# Designing a nanobody against a fibronectin type-III domain

A single tryptophan appears in the target, a fibronectin type-III domain-containing protein from Amniota, and it lies in one of the strands that the starting nanobody covered. Every structure and outcome here was computed, and none was checked by experiment.

Target sequence: GYIDRPKGLAFTAVDVDSIKIAWESPQGQVTGYRVTYSTPEDGIQELFPAPDGEDDTAELHGLRPGSEYTVYIVALHNDLESLPLIGTQTTGIHEIMSPGGHDSCSFL

Starting nanobody: QVQLVESGGGLVQAGGSLRLSCAVSGRTSSIGSMGWFRQAPGKEREFVAGIRLDSGKTYVADSAKGRFTISRDNAKNSVYLQMDSLKPEDTALYYCAAFDDDSATGIFTGTGADYWGQGTQVTVSS

Computed backbone of the complex, before any changes:
């Protein structure tokens, strides 16, 4: 397309229900990004609000623990869209630390 | 074949510094990115820092931001991780990873790494 895809996708923080991502903006003018993410269990979700053209990080919230997410980042210039930059990342799992008595919160 | 050899690990007191090195040999022309991951006992391997070899752009995990710096030396085919202000929670086996150049896939994931070193131990005492 007219606009190059973003580059350099990194997963800079990974938690049980969230993932923070960083990318490198493509050459040329970018007016925004579309970030989508999916897992087989939940299907495709879109990050809202969408990142502005000046952004190069985002945080995905409300994710399923222990799940592999596919993340797609598309750069936008008005009506033009890049091909996606694609990455996968698995969210963390809940780990129960048992230093005496503290597992009384057995609501799992 | 690409081979990665880490060095520079050791025992250091909290607040101290270490510099890790990763020497790269073999067929390196397909490598687009390199990075460092770490694994503490009983935990999953996690991203620490990465660098794109074409642009020099770097990425650092939030847990290490402001303390760790990744860099490269093309003349020595080496990548470095400068670790400052070390904390006991930085104790881990540190792995160098290399990623073939693939512009359509995510770069700095453990499952996305094409080559791994054997690791170098970093131990930070309080």
């Amino acid at each position: 397309g007219y606009i190059d895809r973003p580059k350099g996708l990194a997963f800079t923080a990974v938690d049980v229900d969230s993932i923070k991502i960083a990318w490198e903006s493509p050459q040329g003018q970018v007016t925004g990004y579309r970030v989508t993410y999916s897992t087989p269990e939940d299907g495709i979700q879109e990050l809202f609000p969408a990142p502005d053209g000046e952004d190069d990080t985002a945080e995905l919230h409300g994710l399923r623990p222990g799940s592999e997410y596919t993340v797609y980042i598309v750069a936008l210039h008005n009506d033009l869209e890049s091909l996606p930059l694609i990455g996968t990342q698995t969210t963390g799992i809940h780990e129960i630390m048992s230093p005496g008595g503290h597992d009384s919160c057995s609501f799992l | 074949q690409v081979q990665l050899v880490e060095s520079g690990g050791g025992l250091v007191q909290a607040g101290g510094s270490l510099r890790l090195s990763c020497a790269v040999s073999g067929r390196t022309s397909s490598i687009g990115s390199m990075g460092w991951f770490r694994q503490a006992p009983g935990k999953e391997r996690e991203f620490v820092a990465g660098i794109r070899l074409d642009s020099g752009k770097t990425y650092v995990a939030d847990s290490a931001k402001g303390r760790f710096t990744i860099s490269r030396d093309n003349a020595k085919n080496s990548v470095y991780l400068q670790m400052d202000s070390l904390k006991p929670e930085d104790t881990a086996l540190y792995y160098c990873a290399a990623f073939d150049d693939d512009s359509a896939t995510g770069i700095f994931t453990g499952t996305g790494a094409d080559y791994w070193g054997q690791g170098t131990q970093v131990t930070v005492s309080s």

Numbering runs sequentially along each chain, without an antibody scheme. Initially, the binder's CDR2 faced the target's Trp23 and Glu24, while CDR3 formed backbone hydrogen bonds with the target's Leu9 and Ile86. Each variant was compared with the parent sequence, meaning the best design up to that point. Mutated residues always belong to the binder, and their contact partners to the target.

## 1. Ser103Asp and Ile107Val

In CDR3, Ser103 hydrogen-bonded to Arg5, and Ile107 grazed Leu9. Predicted binding was improved, and this variant became the parent sequence. Val107 settled against Leu9, while Asp103 only brushed Arg5 and the binder's Ala104 lost its backbone bond to Ile86. A snugger hydrophobic fit may have outweighed those losses.

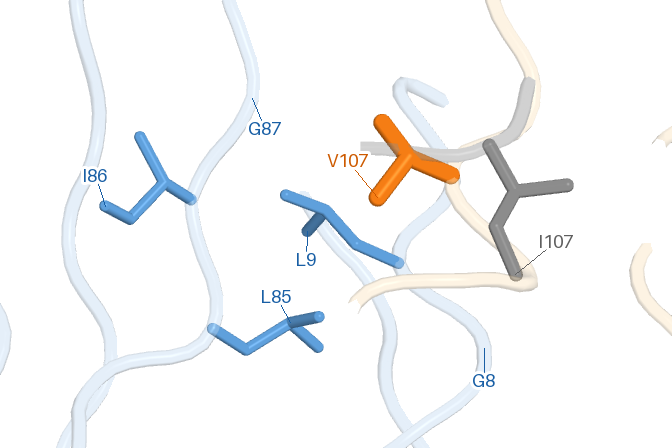
Ile107Val near the target's Leu9, Leu85 and Ile86, with the old side chain gray, the new one orange and target residues blue. Only one of the repeated predictions is pictured each time, with dashes for its possible hydrogen bonds; a bond that most other predictions lack is treated as absent in the text.

## 2. Gly106Thr and Phe108Val

Both CDR3 residues bonded to the target's backbone, Gly106 at Gly8 and Leu9, and Phe108 at Leu9, with additional packing against Gly8 and Ala10. The pair was predicted to weaken binding greatly. No reliable complex emerged. Threonine may have been too bulky for such a close backbone approach, though valine could also have contributed.

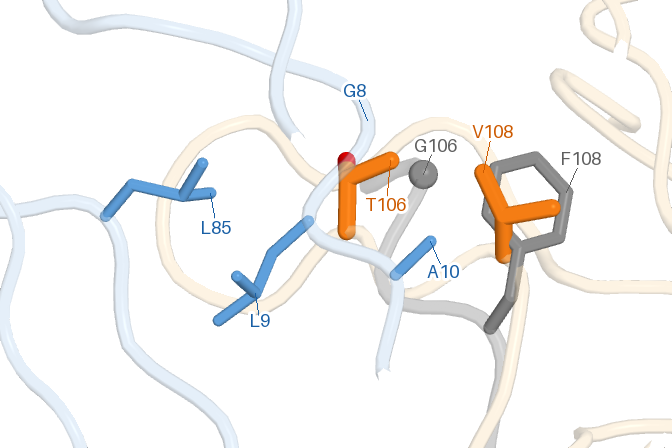
Phe108Val and Gly106Thr beside the target's Gly8, Leu9 and Ala10.

## 3. Arg52Pro and Gly106Ala

Arg52 in CDR2 lay against Lys7 and Gly8 and formed a salt bridge with Glu24, while Gly106 bonded to the Gly8 and Leu9 backbone. Predicted binding was sharply reduced. Pro52 scarcely reached Glu24, and Ala106 had no consistent partner. Proline cannot donate a hydrogen bond, and even a methyl group may be unwelcome at 106.

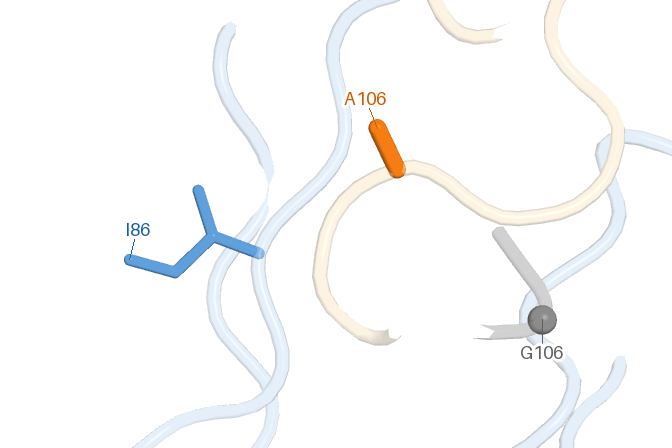
Gly106Ala near the target's Ile86, with the old binder laid onto the new pose.

## 4. Arg52His and Thr109Phe

This variant replaced the arginine bridging to Glu24, along with the CDR3 threonine resting on Phe11. It was expected to hurt binding badly. The nanobody could not be placed with confidence, so the cause is uncertain, although a phenyl ring needs much more room than threonine.

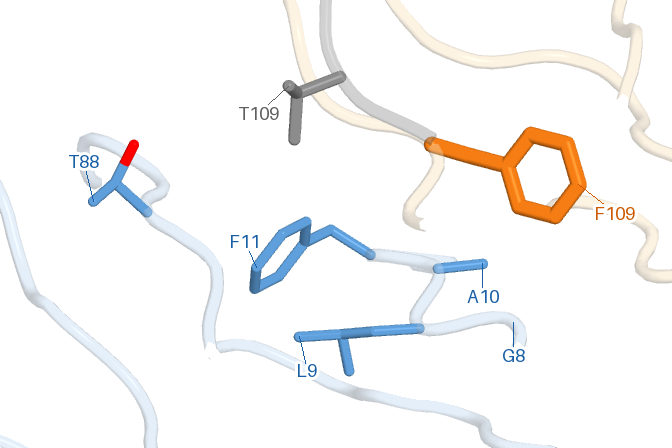
Thr109Phe with the target's Gly8 to Phe11 and Thr88.

## 5. Ser55Tyr and Ala104Trp

Ser55 in CDR2 hydrogen-bonded to Glu24, and Ala104 in CDR3 lightly touched Arg5 and Leu85. These mutations were predicted to diminish binding severely. Modelling gave no dependable arrangement. Both put large aromatics in place of small residues, so crowding is plausible.

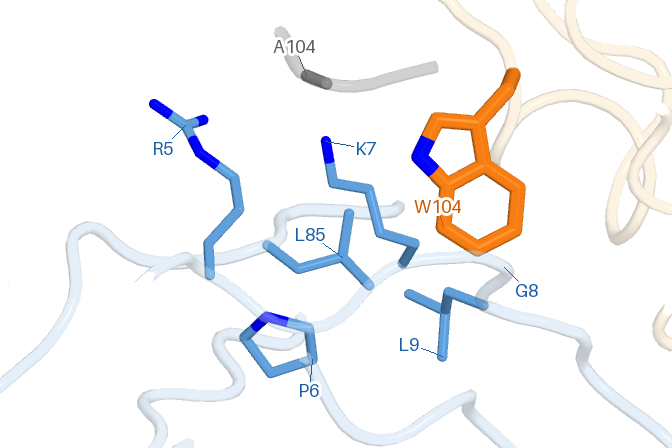
Ala104Trp near the target's Arg5 to Leu9 and Leu85, with the variant laid onto the earlier pose.

## 6. Arg52His and Ser55Gly

Both original residues held Glu24, the arginine by a salt bridge and the serine by a hydrogen bond. Predicted binding fell steeply. His52 did hydrogen-bond to Glu24, but Gly55 made no lasting contact. The binder also lost Lys57's salt bridge to Asp56 and Tyr59's bond to the Gly8 backbone, suggesting that CDR2 had loosened more widely.

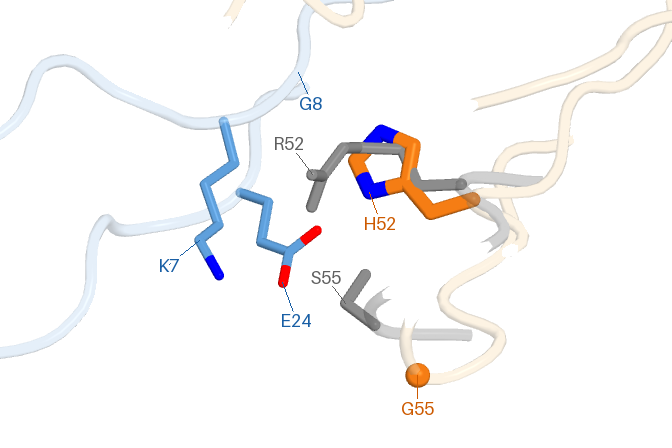
Arg52His and Ser55Gly around the target's Lys7, Gly8 and Glu24.

## 7. Arg52Trp and Tyr59Lys

Arg52 paired with Glu24, while Tyr59 in CDR2 covered Gly8, Ala10, Ala22 and Trp23 and bonded to the backbone of Gly8 and Glu24. The variant was predicted to weaken binding considerably. Trp52 lay on Gly8 and Glu24, and Lys59 touched Ala22 and bridged to Asp56. The binder's Lys57 switched from Asp56 to Glu24, and Ser55 lost its bond. New charge pairs apparently could not replace the broad aromatic contact and hydrogen bonds.

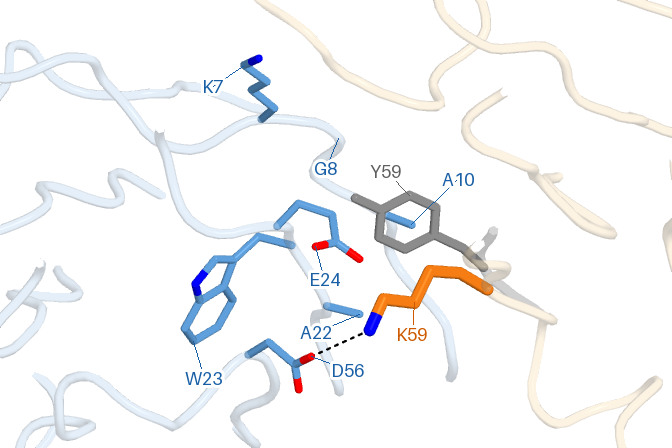
Tyr59Lys among the target's Gly8, Ala10, Ala22, Trp23, Glu24 and Asp56.

## 8. Ser55Ala and Phe108Tyr

Ser55 offered its hydroxyl to Glu24, and Phe108 covered Gly8 and Ala10 while bonding to the Leu9 backbone. Predicted binding was greatly reduced. Tyr108 kept the phenylalanine's contacts, but Ala55 hardly met Glu24. The missing serine hydroxyl is the likelier cause, though the added tyrosine hydroxyl may have had its own cost.

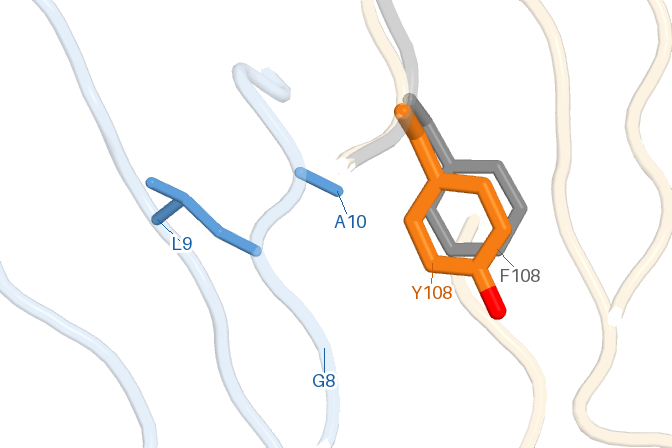
Phe108Tyr over the target's Gly8, Leu9 and Ala10.

## 9. Lys57His and Phe108Ile

Lys57 in CDR2 leaned on Glu24 and bridged to Asp56, while Phe108 lay over Gly8 and Ala10 with a backbone bond to Leu9. The pair was predicted to boost binding and was carried into the parent sequence.

The pose shifted. His57 kept only the Glu24 contact, and Ile108 rested on Ala10 with backbone bonds to both Leu9 and Phe11. The binder's Thr105 reached Leu85, and Thr109 bonded to Gln89 and the Thr88 backbone. Its Phe47 left Ala10, and Tyr59 left Gly8. Isoleucine favors extended backbones and may have helped strand pairing, while losing the salt bridge may have allowed the shift.

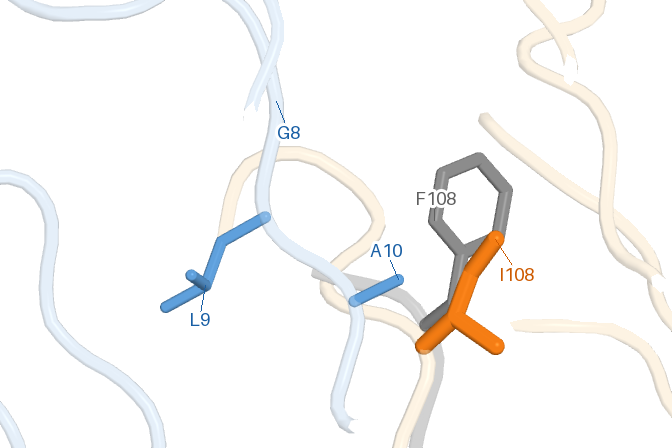
Phe108Ile beside the target's Gly8, Leu9 and Ala10.

## 10. His57Lys and Thr111Ser

His57 rested on Glu24, and Thr111 in CDR3 lay against Gln89, bonding to it and to the Thr90 backbone. These mutations were expected to hurt binding substantially. Lys57 bridged to Asp56 again, the binder's Arg52 and Tyr59 returned to Gly8, and Ser111 merely skimmed Thr88. Lysine may have drawn the nanobody toward its earlier pose, away from Gln89.

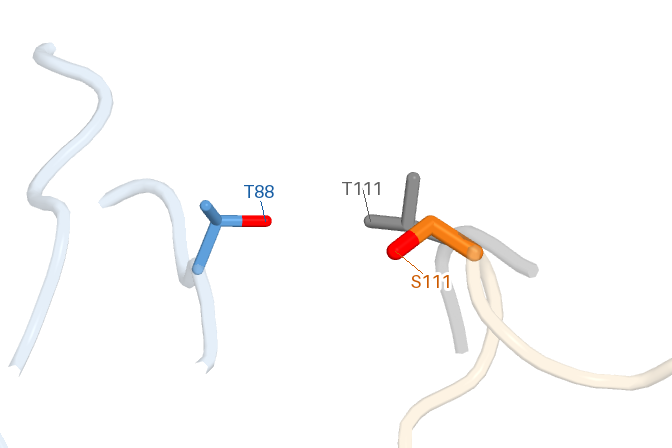
Thr111Ser near the target's Thr88, with the old binder laid onto the new pose.

## 11. Arg52His and Thr109Phe

On the current parent sequence, Arg52 only grazed Lys7, Gly8 and Glu24, whereas Thr109 touched Phe11 and bonded to Thr88 and Gln89. Predicted binding dropped heavily. His52 stayed marginal, and in a shifted pose Phe109 sat on Ala10 with a backbone bond to Leu9. The binder's Thr105 and Val107 lost their packing. Without the threonine hydroxyl, CDR3 seems to have slipped along the strand.

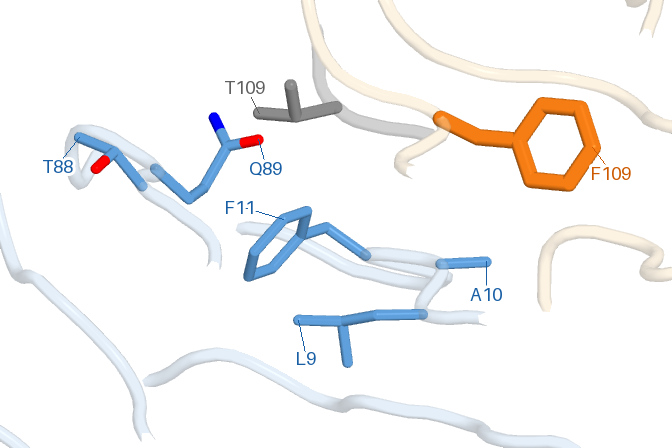
Thr109Phe with the target's Leu9, Ala10, Phe11, Thr88 and Gln89.

## 12. Ser55His and Val107Trp

Ser55 bonded to Glu24, and Val107 nestled against Leu9 and Phe11. The variant was predicted to diminish binding drastically. No trustworthy pose was found. Tryptophan may have overfilled the valine's space, and histidine may have been unable to reproduce serine's short bond.

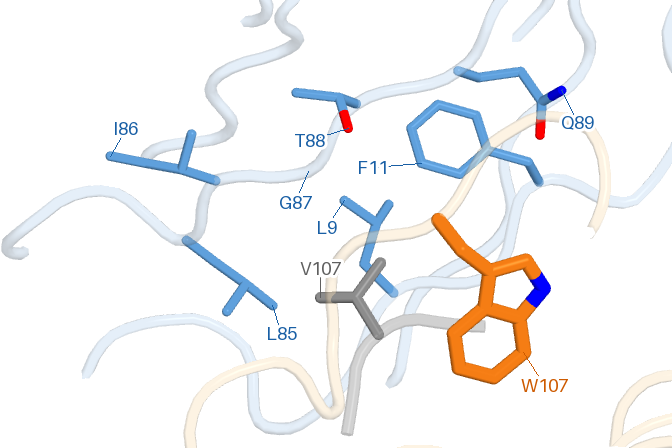
Val107Trp near the target's Leu9, Phe11 and Leu85 to Gln89, with the variant laid onto the earlier pose.

## 13. Arg52Asn and Thr111Ser

Arg52 made only glancing contact with Lys7, Gly8 and Glu24, while Thr111 held Gln89 and the Thr90 backbone. Together the mutations were predicted to strengthen binding, and both joined the parent sequence.

Asn52 hydrogen-bonded to the Lys7 backbone, and Ser111 kept all the threonine's contacts. The binder's framework Glu44 reached Gly92 and its Gly106 bonded to Leu9, although Val107 left Leu9 and Phe11. A short, neutral amide probably suited the positive Lys7 better than arginine did. Serine's tolerance here also points to lysine as the problem in variant 10.

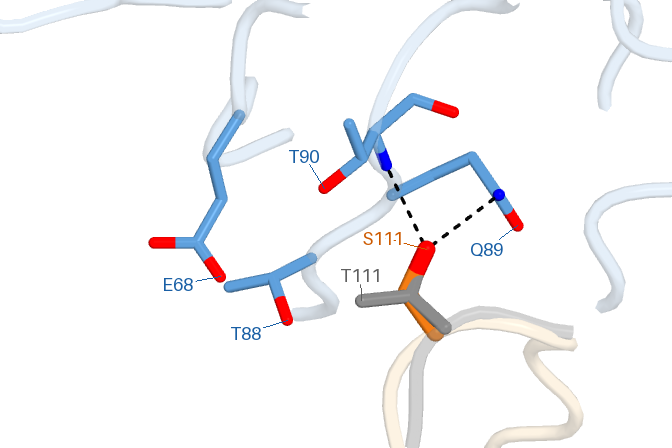
Thr111Ser beside the target's Glu68, Thr88, Gln89 and Thr90.

## 14. His57Lys and Ile108Leu

His57 touched Glu24, and Ile108 sat on Ala10 with backbone bonds to Leu9 and Phe11. Predicted binding was much reduced. Lys57 regained Asp56, while Leu108 kept only the Leu9 bond. The binder's Asn52 and Glu44 lost their holds, and its Phe47 and Asp62 recovered their starting contacts. This again suggests a return toward the old pose, which either mutation could have encouraged.

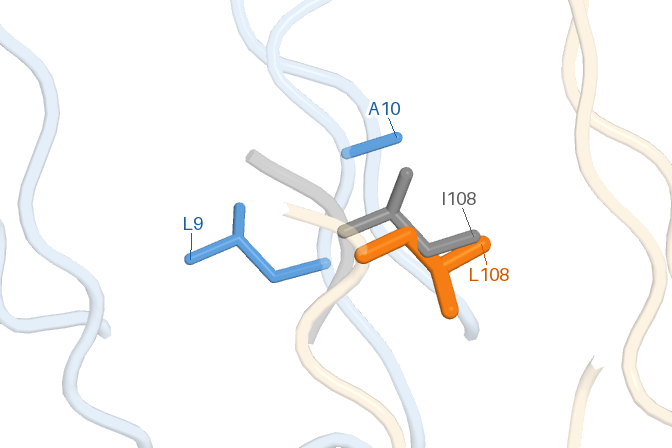
Ile108Leu next to the target's Leu9 and Ala10.

## 15. Asn52Tyr and Ile108Phe

Asn52 bonded to the Lys7 backbone, and Ile108 paired with Leu9 and Phe11. The variant was expected to hurt binding severely. Its placement on the target remained unresolved. Phenylalanine had been accommodated in the earlier pose, so tyrosine at 52 is suspect, but either ring could have disrupted the newer arrangement.

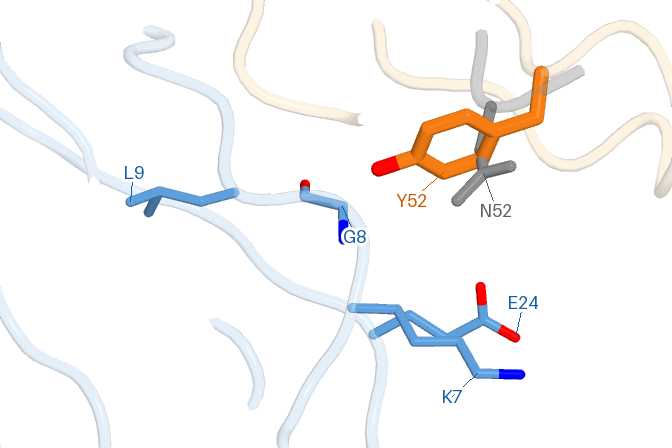
Asn52Tyr near the target's Lys7, Gly8, Leu9 and Glu24.

## 16. Tyr59Arg and Gly110Leu

Tyr59 covered Ala10, Ala22 and Trp23, while the backbone of Gly110 in CDR3 bonded to Gln89. A large loss of binding was predicted. Arg59 touched Ala22, bonded to the Trp23 backbone and bridged to Asp56, but Leu110 found no stable partner. The binder's Asn52 and Glu44 bonds disappeared. Attraction to Asp56 or added bulk at 110 may have displaced the nanobody.

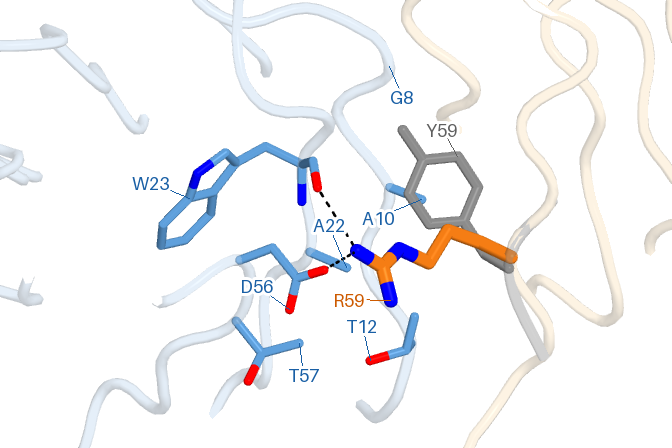
Tyr59Arg among the target's Ala10, Ala22, Trp23 and Asp56.

## 17. Tyr59Arg and Thr105Tyr

Tyr59 lay across Ala10, Ala22 and Trp23, and Thr105 in CDR3 leaned on Leu85. The pair was predicted to weaken binding markedly. No convincing complex formed, leaving the cause open. As in variants 7 and 16, a charged chain may have been a poor substitute for the flat ring at 59.

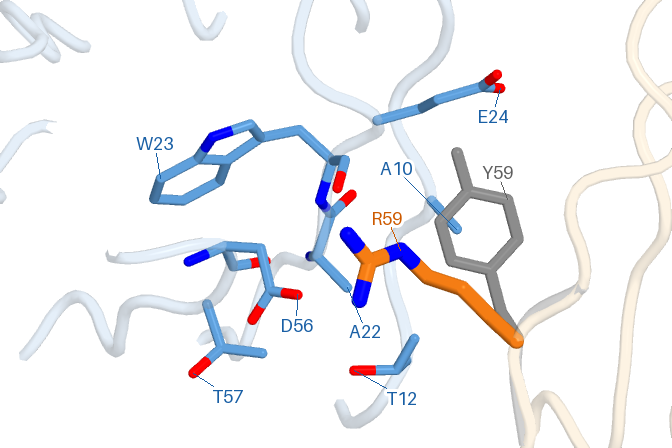
Tyr59Arg near the target's Ala10, Ala22, Trp23 and Asp56, with the variant laid onto the earlier pose.

## 18. His57Tyr and Ser111Glu

His57 rested on Glu24, and Ser111 bonded to Gln89 and the Thr90 backbone. Predicted binding was reduced. Tyr57 added hydrogen bonds to Asp56 and the Trp23 backbone, and Glu111 engaged both Gln89 and Thr90. However, Glu111 came close to the target's Glu68, and the binder's Asn52 lost its bond. Charge repulsion and that loss may have outweighed the extra contacts.

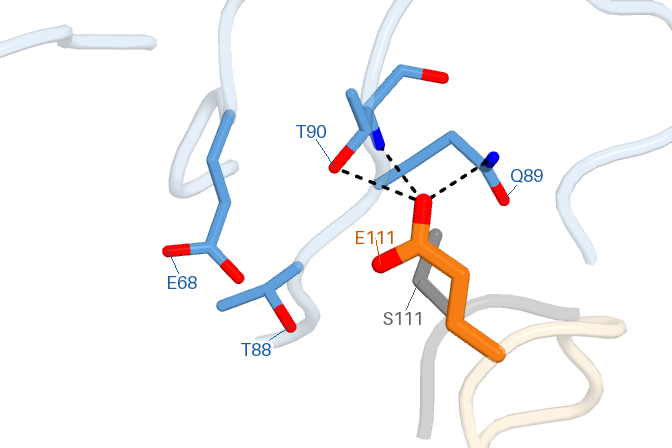
Ser111Glu with the target's Glu68, Thr88, Gln89 and Thr90.

## 19. Ser55Tyr and Thr109Leu

Ser55 bonded to Glu24, while Thr109 touched Phe11 and bonded to Thr88 and Gln89. These mutations were predicted to diminish binding greatly. The model settled on no credible pose. Both replaced a small hydroxyl-bearing residue with a bulkier one, probably sacrificing hydrogen bonds in two separate loops.

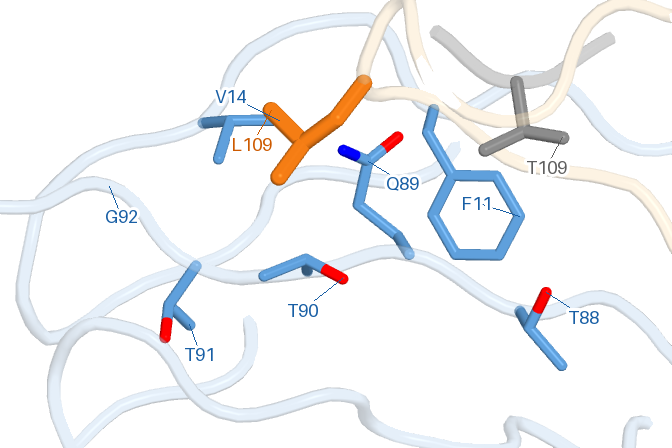
Thr109Leu near the target's Phe11 and Thr88 to Gly92, with the variant laid onto the earlier pose.

## What the predictions favor

Variant 13 was the best overall, with a confidently modelled interface and far better predicted binding than the start. It carried Arg52Asn, Lys57His, Ser103Asp, Ile107Val, Phe108Ile and Thr111Ser.

Final nanobody: QVQLVESGGGLVQAGGSLRLSCAVSGRTSSIGSMGWFRQAPGKEREFVAGINLDSGHTYVADSAKGRFTISRDNAKNSVYLQMDSLKPEDTALYYCAAFDDDDATGVITGSGADYWGQGTQVTVSS

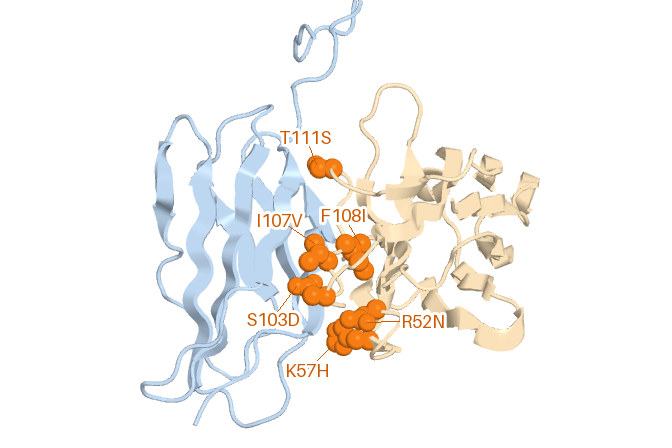
The final complex, with the target pale blue, the binder pale orange and side chains that differ from the start as orange spheres.

Mutations always came in pairs, so individual preferences remain inferences. In CDR3, the predictions favor compact residues that allow close backbone contact. The binder's Gly106 and Ile108 paired with the target's Leu9 to Phe11 strand, while Thr105 and Val107 met Leu85. Its Thr109, Gly110 and Ser111 hydrogen-bonded along the target's Thr88 to Thr90, with small hydroxyl side chains suiting 109 and 111.

In CDR2, they favor a short amide at 52 for the target's Lys7 backbone, serine at 55 and histidine at 57 beside Glu24, and tyrosine at 59 over Ala10, Ala22 and Trp23. The framework's Glu44, Phe47 and Asp62 added contacts with the target's Gly92 and Ile93, Thr12, and Lys20, respectively.

The predictions argue against rings at binder position 52, replacing Ser55 or either contacting CDR3 glycine, and large side chains at 107 or 109. They also discourage an acid at 111 near the target's Glu68, and positive residues at 57 or 59, whose salt bridges to the target's Asp56 accompanied weaker predicted binding.